# Mutating a minibinder against a PadR family regulator

The target is a PadR family transcriptional regulator from a Gemmatimonadota bacterium.

Target sequence: MTRPASMKTNWFHILLAVADAPLHGYGIRQEVAERTGGTVTLWPGVLYRSLKALMELGWIRESDPPDDAPADARRRRFYAVTPSGLEALGREAGRMNAYLQAARDKGVPFRHV

Starting binder: MSEDEKILEKLFEILIEEYGFDEDAADMMVEAVRLYMIEGKSPEQQPLTPEEFEKFKKVVKIYKKLKKES

A model of the two together, with the target as the first chain:
Amino acid sequence: MTRPASMKTNWFHILLAVADAPLHGYGIRQEVAERTGGTVTLWPGVLYRSLKALMELGWIRESDPPDDAPADARRRRFYAVTPSGLEALGREAGRMNAYLQAARDKGVPFRHV
Amino acid sequence: MSEDEKILEKLFEILIEEYGFDEDAADMMVEAVRLYMIEGKSPEQQPLTPEEFEKFKKVVKIYKKLKKES
């Protein structure tokens, strides 16, 4: 059995953005920018191609807008994580944690966030 | 809702209802306009495909007309 390949960084950010609630594309971009302090920008072409790939994998699905969605988001497509997507997200987070632990074991100091 | 958001919502509707974009394509174009025309980021940093870029140029003309009329 081979170890699964690591997830594309953009896919990780998208899955994390929708992990606890559905979002539309603008909401996803904003969540990622806010969470990363602006160091990651999901450019629209990359974002929407990634959303299509993630739906094809079955890791996200189209969702109804939340009941409290703003009027300007009402006609937009919302995306929700699926159980398979949450599992994939968790596996990638575990891989990252193992890499961080290996760096710590070798004495690499963590400098900043 | 802000004036920019009202214009972007109208752009989204026009792209679907008058120009035949599907929702994903319209959403992508509205977000590209937001980043390039409102937030001042450069689309060269994450290039659109040639087909997407030709559509984006047309969408920008529509956006500018809506902005001028508001």
């Amino acid at each position: 059995m081979t170890r699964p390949a690591s997830m594309k960084t953009n896919w990780f950010h998208i899955l994390l953005a929708v992990a606890d609630a559905p979002l539309h594309g603008y909401g996803i971009r904003q969540e990622v920018a806010e969470r990363t302090g602006g160091t990651v920008t999901l450019w629209p072409g990359v974002l929407y191609r990634s959303l299509k790939a993630l739906m094809e994998l079955g890791w996200i699905r189209e969702s109804d807008p939340p009941d409290d969605a703003p009027a300007d988001a009402r006609r937009r497509r919302f995306y929700a994580v699926t159980p398979s997507g949450l599992e994939a997200l968790g596996r990638e987070a575990g891989r990252m944690n193992a890499y961080l632990q290996a760096a710590r074991d070798k004495g690499v100091p963590f400098r900043h966030v | 809702m802000s004036e920019d958001e009202k214009i972007l919502e109208k752009l989204f509707e026009i792209l679907i209802e008058e120009y035949g974009f599907d929702e994903d394509a319209a959403d992508m174009m509205v977000e590209a306009v937001r980043l390039y025309m409102i937030e001042g980021k450069s689309p060269e940093q994450q290039p659109l495909t040639p087909e997407e870029f030709e559509k984006f140029k047309k969408v920008v003309k529509i956006y500018k007309k809506l902005k001028k009329e508001s």

None of these binders has been made or tested; every structure and binding effect is a computed prediction.

## 1. p.Phe12Ala, p.Glu17Asn and p.Arg34Met

In the starting binder, our first parent, Phe12 rests against target Arg75 and Arg76, and Glu17 forms a salt bridge with Arg75. Binder Arg34 lies on target Tyr26, near the like charges of Arg29 and Arg76. Does this mutant hold the target as well as before?

Prediction: No, far less well.

No reliable pose emerges. Giving up both bulk and negative charge beside target Arg75 may be costly, though the changes cannot be separated.

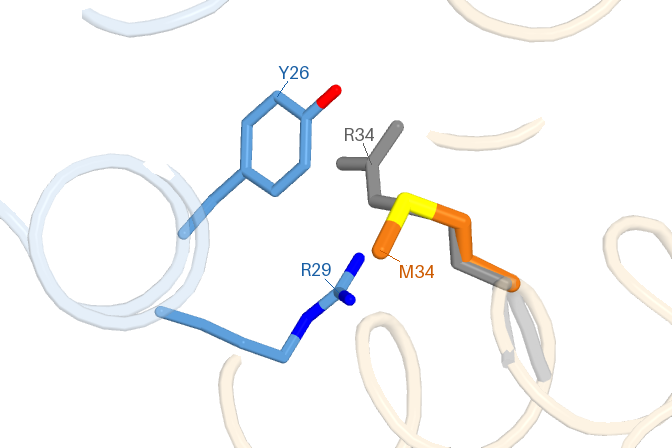
p.Arg34Met overlaid on the parent's pose near target Tyr26 and Arg29, with the old side chain gray, the new one orange and target residues blue. These views use one predicted model apiece and draw its polar contacts as dashes; the text counts only contacts that most of the models share.

## 2. p.Val30Ile and p.Arg34Ile

Binder Val30 grazes target Arg76, while Arg34 leans on target Tyr26. Is this mutant an improvement?

Prediction: No, it's a step backward.

The pose is again uncertain, so contacts offer no explanation. Both mutants lacking Arg34 fare badly, hinting that it is useful despite its positive neighbours.

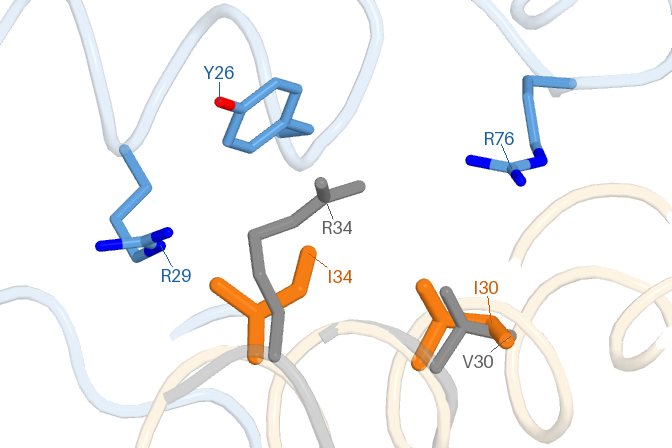
p.Arg34Ile and p.Val30Ile overlaid on the parent's pose, with target Tyr26, Arg29 and Arg76.

## 3. p.Phe12Leu, p.Glu13Asp and p.Glu31Asp

Binder Phe12 meets target Arg75 and Arg76, and Glu13 brushes Arg75. Binder Glu31 touches target Tyr26 and Pro44 and pairs with Arg29. How does the mutant compare?

Prediction: It binds better and becomes the parent.

Leu12 makes lighter contact, Asp31 keeps its partners, and Asp13 gains a salt bridge to target Arg75. Binder Glu17 and Asp27 lose their bridges, while Glu23 escapes the like charge of target Glu62. Better-placed charges may explain the gain.

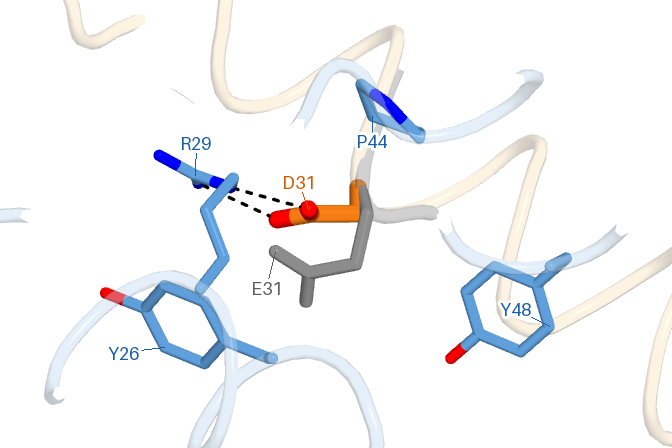
p.Glu31Asp with target Tyr26, Arg29, Pro44 and Tyr48.

## 4. p.Gln46Met and p.Pro47Gly

Both binder loop residues touch target Trp43. Pro47 also meets target Val46 and hydrogen-bonds through its backbone to Arg49. Is this a gain or a loss?

Prediction: Seemingly a gain, and both changes carry forward.

Met46 settles against target Pro44 and makes a backbone-to-backbone hydrogen bond with Gly45, while Gly47 keeps the bond to Arg49. Glycine's flexibility may let the loop fit more closely.

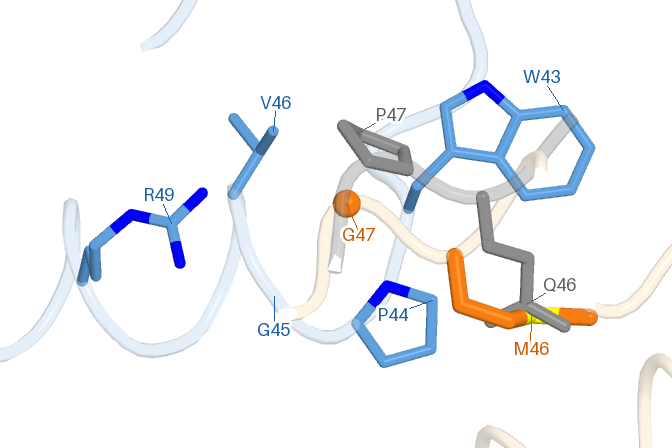
p.Pro47Gly and p.Gln46Met with target Trp43, Pro44, Gly45, Val46 and Arg49.

## 5. p.Met1Ala and p.Glu9Gln

Binder Met1 skims target Asp72, and Glu9 pairs with target Arg76. Would these changes make the binder better?

Prediction: Probably not; it looks unchanged, so the parent stays.

Ala1 makes no lasting contact, and Gln9 lies against target Asp72. The lost salt bridge appears dispensable, as exposed ones often are.

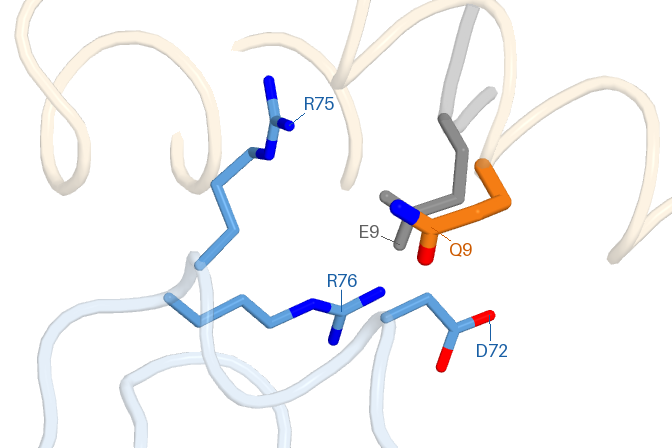
p.Glu9Gln with target Asp72, Arg75 and Arg76.

## 6. p.Asp24Met

Binder Asp24, on the second helix, forms a salt bridge with target Arg77 and a hydrogen bond with Tyr79. Does the mutant hold on as well as before?

Prediction: Yes, and even better. It is the new parent.

Met24 reaches across target Tyr48, Lys52 and Tyr79, so a longer side chain seems to suit this spot. Binder Asp27 also regains its bridge to target Arg76 and bonds to the Arg77 backbone, although Glu9 and Asp31 lose their bridges.

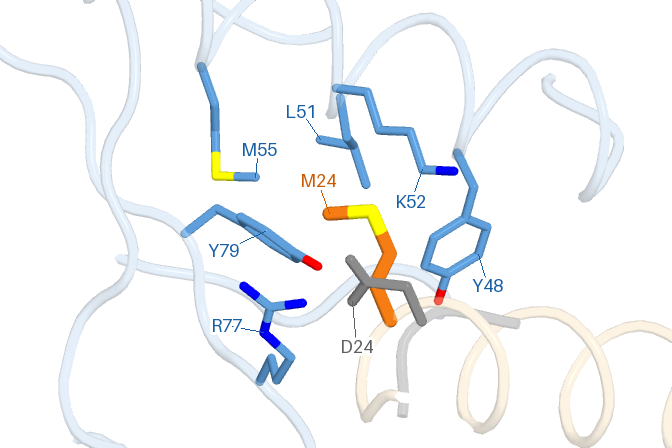
p.Asp24Met with target Tyr48, Leu51, Lys52, Met55, Arg77 and Tyr79.

## 7. p.Ala32Leu, p.Arg34Leu and p.Glu52Asn

Binder Ala32 sits against target Pro44, Arg34 against Tyr26, and Glu52 pairs with target Arg49. Is this an improvement over the parent?

Prediction: No, it's a large step backward.

The leucines keep the old partners, but Asn52 loses target Arg49 and binder Met46 slips off Pro44. The missing bridge, crowding at position 32 or the loss of Arg34 could each contribute.

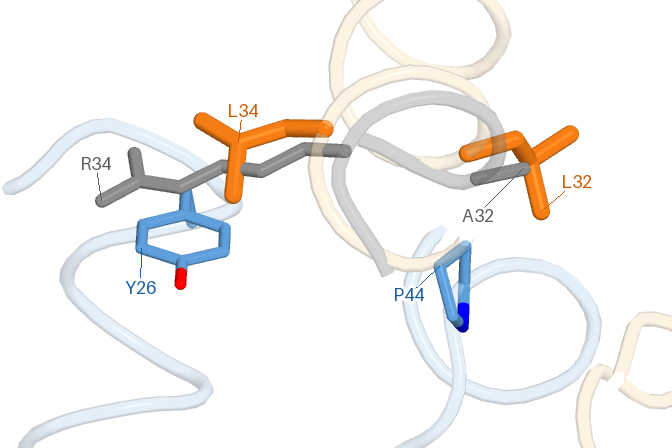
p.Arg34Leu and p.Ala32Leu with target Tyr26 and Pro44.

## 8. p.Leu35Gln, p.Leu48Ala and p.Glu52Leu

Binder Leu35 nestles among target Tyr26, Arg29, Trp43 and Pro44. Leu48 just reaches target Gly45, and Glu52 bridges to Arg49. How does binding compare?

Prediction: It is far worse than the parent's.

The complex has no dependable pose. Polar glutamine probably suits that largely hydrophobic patch poorly, and the bridging acid is gone again, but neither effect is isolated.

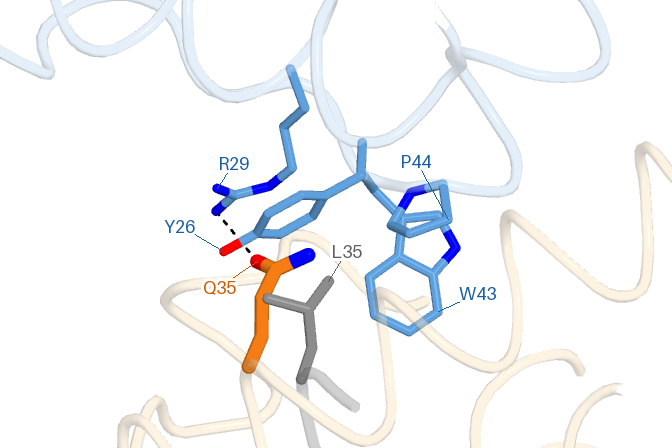
p.Leu35Gln with target Tyr26, Arg29, Trp43 and Pro44.

## 9. p.Glu9Ala, p.Val30Ser and p.Glu39His

Binder Glu9 brushes target Ala71 and Asp72, Val30 grazes Arg76, and Glu39 hydrogen-bonds to target Tyr26. Gain or loss?

Prediction: Seemingly neither, and the parent is kept.

Ala9 and His39 retain only faint contacts, and Ser30 has no stable one. These positions appear peripheral.

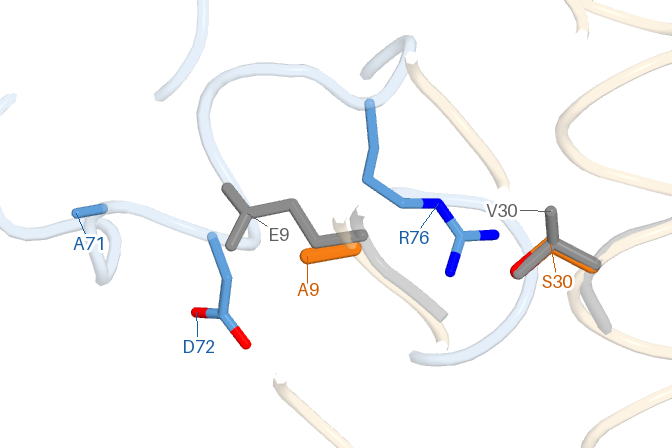
p.Glu9Ala and p.Val30Ser with target Ala71, Asp72 and Arg76.

## 10. p.Met28Leu

Binder Met28 lies against target Pro44 and Tyr48. Would leucine make the binder better?

Prediction: Probably not; it looks worse.

Leu28 touches the same residues, so the contacts don't explain the drop. Perhaps unbranched, flexible methionine follows this surface more closely.

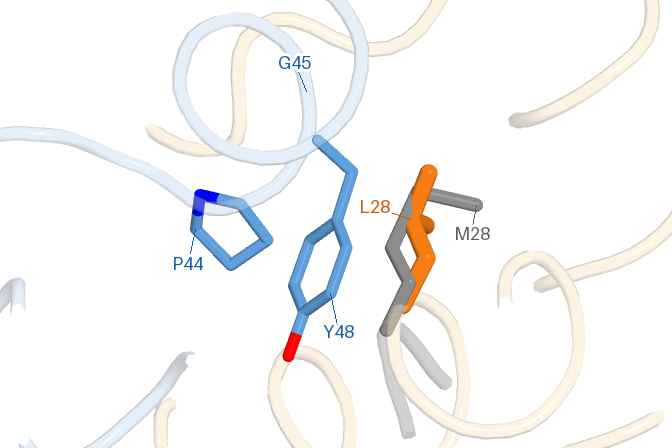
p.Met28Leu with target Pro44, Gly45 and Tyr48.

## 11. p.Glu9Ser, p.Glu17Asp and p.Glu23Gln

Binder Glu9 skims target Ala71 and Asp72, Glu17 skims Arg75, and Glu23 rests on target Arg77. Does the mutant hold on as well?

Prediction: Yes, and even better, so it becomes the parent.

Ser9 stays marginal, but Asp17 bridges to target Arg75 and Gln23 hydrogen-bonds to that arginine's backbone. Binder Leu12 and Ile16 gain contact with target Arg76 and Arg75, respectively. Together, the changes seem to tighten the grip on this arginine-rich loop.

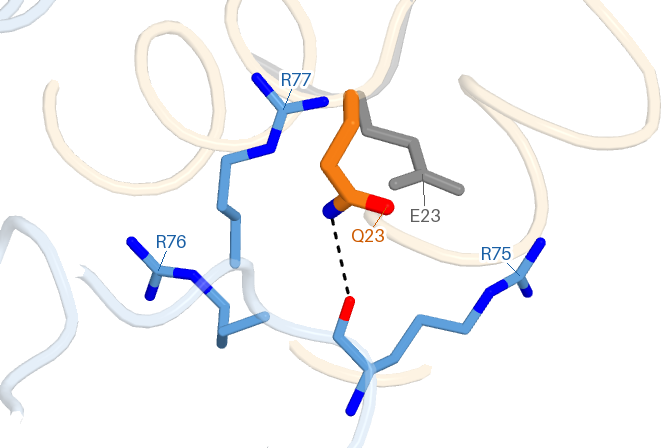
p.Glu23Gln with target Arg75, Arg76 and Arg77.

## 12. p.Met46Ala

Binder Met46 touches target Pro44 and shares a backbone hydrogen bond with Gly45. Is alanine an improvement?

Prediction: No, it's on par, and Met46 stays.

Ala46 preserves both interactions, suggesting that the backbone does most of the work here.

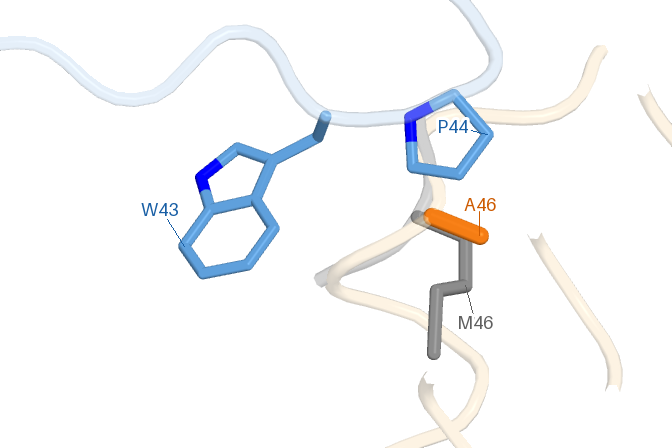
p.Met46Ala with target Trp43 and Pro44.

## 13. p.Met28Asp and p.Gly47Pro

Binder Met28 covers target Pro44 and Tyr48, while Gly47's backbone bonds to target Arg49. How does the mutant compare?

Prediction: It binds worse than the parent.

Asp28 keeps target Tyr48 and bonds to the Gly45 backbone, but leaves Pro44. Pro47 regains target Trp43 and Val46, yet binder Met46 loses its backbone bond. Thinner hydrophobic contact and a stiffer loop are both plausible causes.

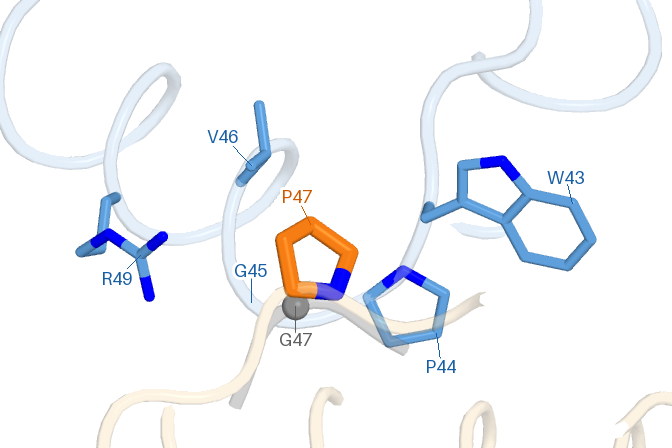
p.Gly47Pro with target Trp43, Pro44, Gly45, Val46 and Arg49.

## 14. p.Ile16Thr, p.Asp17Glu and p.Asp27Asn

Binder Ile16 and Asp17 both engage target Arg75. Binder Asp27 touches target Tyr48, bridges to Arg76 and bonds to the Arg77 backbone. Is this a gain or a loss?

Prediction: Seemingly a loss.

Thr16 and Glu17 disengage, and Gln23 loses its backbone partner. Asn27 keeps target Tyr48 and hydrogen-bonds to Arg76, but cannot pair charges. The hold on the arginine loop probably weakens throughout.

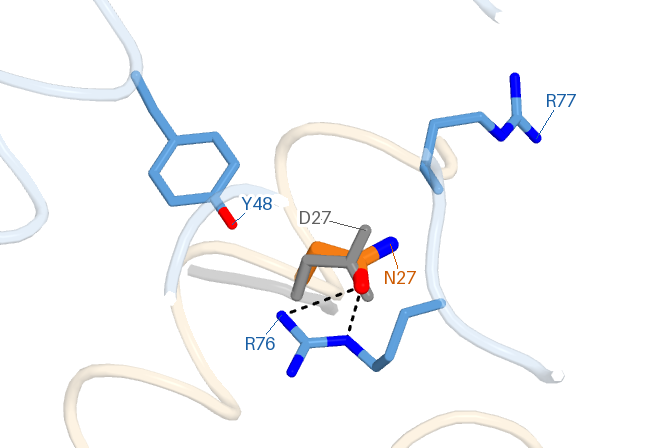
p.Asp27Asn with target Tyr48, Arg76 and Arg77.

## 15. p.Met24Glu

Binder Met24 spans target Tyr48, Leu51, Lys52 and Tyr79. Would glutamate make the binder better?

Prediction: Probably not; it looks unchanged, and the parent stands.

Glu24 only brushes target Tyr48, Lys52 and Arg77. Attraction to the nearby positive charges may offset the lost packing. Since aspartate fares worse than methionine, length could matter more than hydrophobicity.

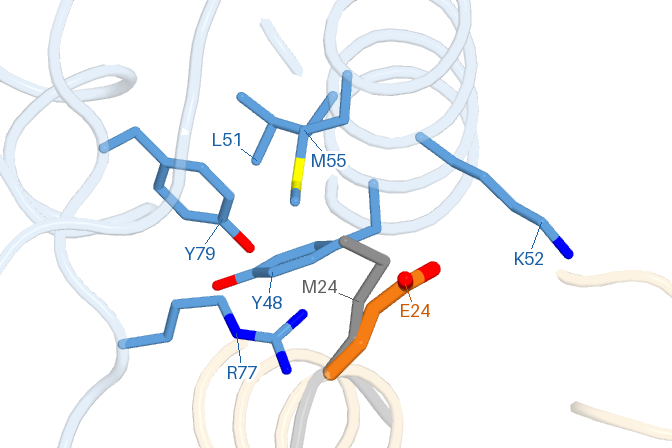
p.Met24Glu with target Tyr48, Leu51, Lys52, Met55, Arg77 and Tyr79.

## 16. p.Ser9Leu

Binder Ser9 makes glancing contact with target Asp72. Does the mutant hold on as well?

Prediction: Yes, just as well, though Ser9 is retained.

Leu9 reaches target Arg75 without evident benefit, consistent with a tolerant position at the rim.

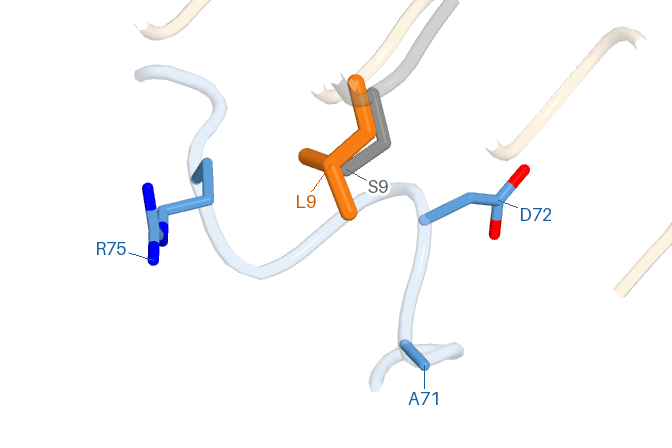
p.Ser9Leu with target Ala71, Asp72 and Arg75.

## 17. p.Leu12Lys, p.Met28Asp and p.Met46Val

Binder Leu12 rests on target Arg75 and Arg76. Met28 meets target Pro44 and Tyr48, while Met46 touches Pro44 and bonds to Gly45. Is this mutant an improvement?

Prediction: No, it's a large step backward.

No convincing pose is found. Lys12 would place positive charge beside the target's arginines, and Asp28 removes hydrophobic surface, but the blame cannot be divided.

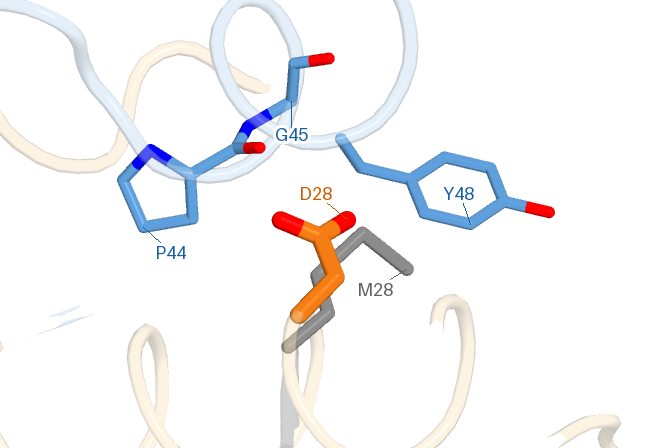
p.Met28Asp with target Pro44, Gly45 and Tyr48.

## What this target wants

Mutant 11 is the best design, with a confidently modelled interface and far better predicted binding than the start. It carries p.Glu9Ser, p.Phe12Leu, p.Glu13Asp, p.Glu17Asp, p.Glu23Gln, p.Asp24Met, p.Glu31Asp, p.Gln46Met and p.Pro47Gly.

Final binder: MSEDEKILSKLLDILIDEYGFDQMAADMMVDAVRLYMIEGKSPEQMGLTPEEFEKFKKVVKIYKKLKKES

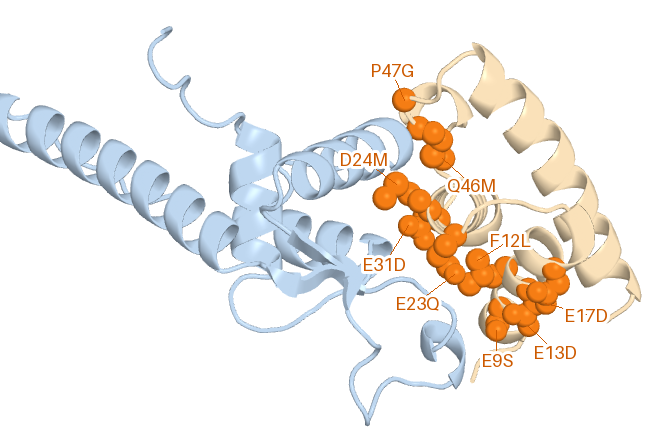
The final complex, with the target pale blue, the binder pale orange and side chains that differ from the start as orange spheres.

Around target Arg75 to Arg77, the predictions favor aspartates at binder positions 13, 17, 27 and 31, supported by hydrophobic Leu12 and Ile16 and a hydrogen bond from Gln23.

Across target Tyr26, Trp43, Pro44 and Tyr48, they favor binder Met28, small Ala32 and hydrophobic Leu35, alongside Arg34. Position 24 takes a long side chain, either methionine or glutamate. Binder Gly47 and Glu52 engage target Arg49, while position 46 seems to contribute mainly its backbone. Position 9 is forgiving.

The predictions argue against leucine at binder position 28. From combined changes only, they also discourage aspartate at 28, lysine at 12, glutamine at 35, proline at 47, and giving up Asp27, Arg34 or Glu52.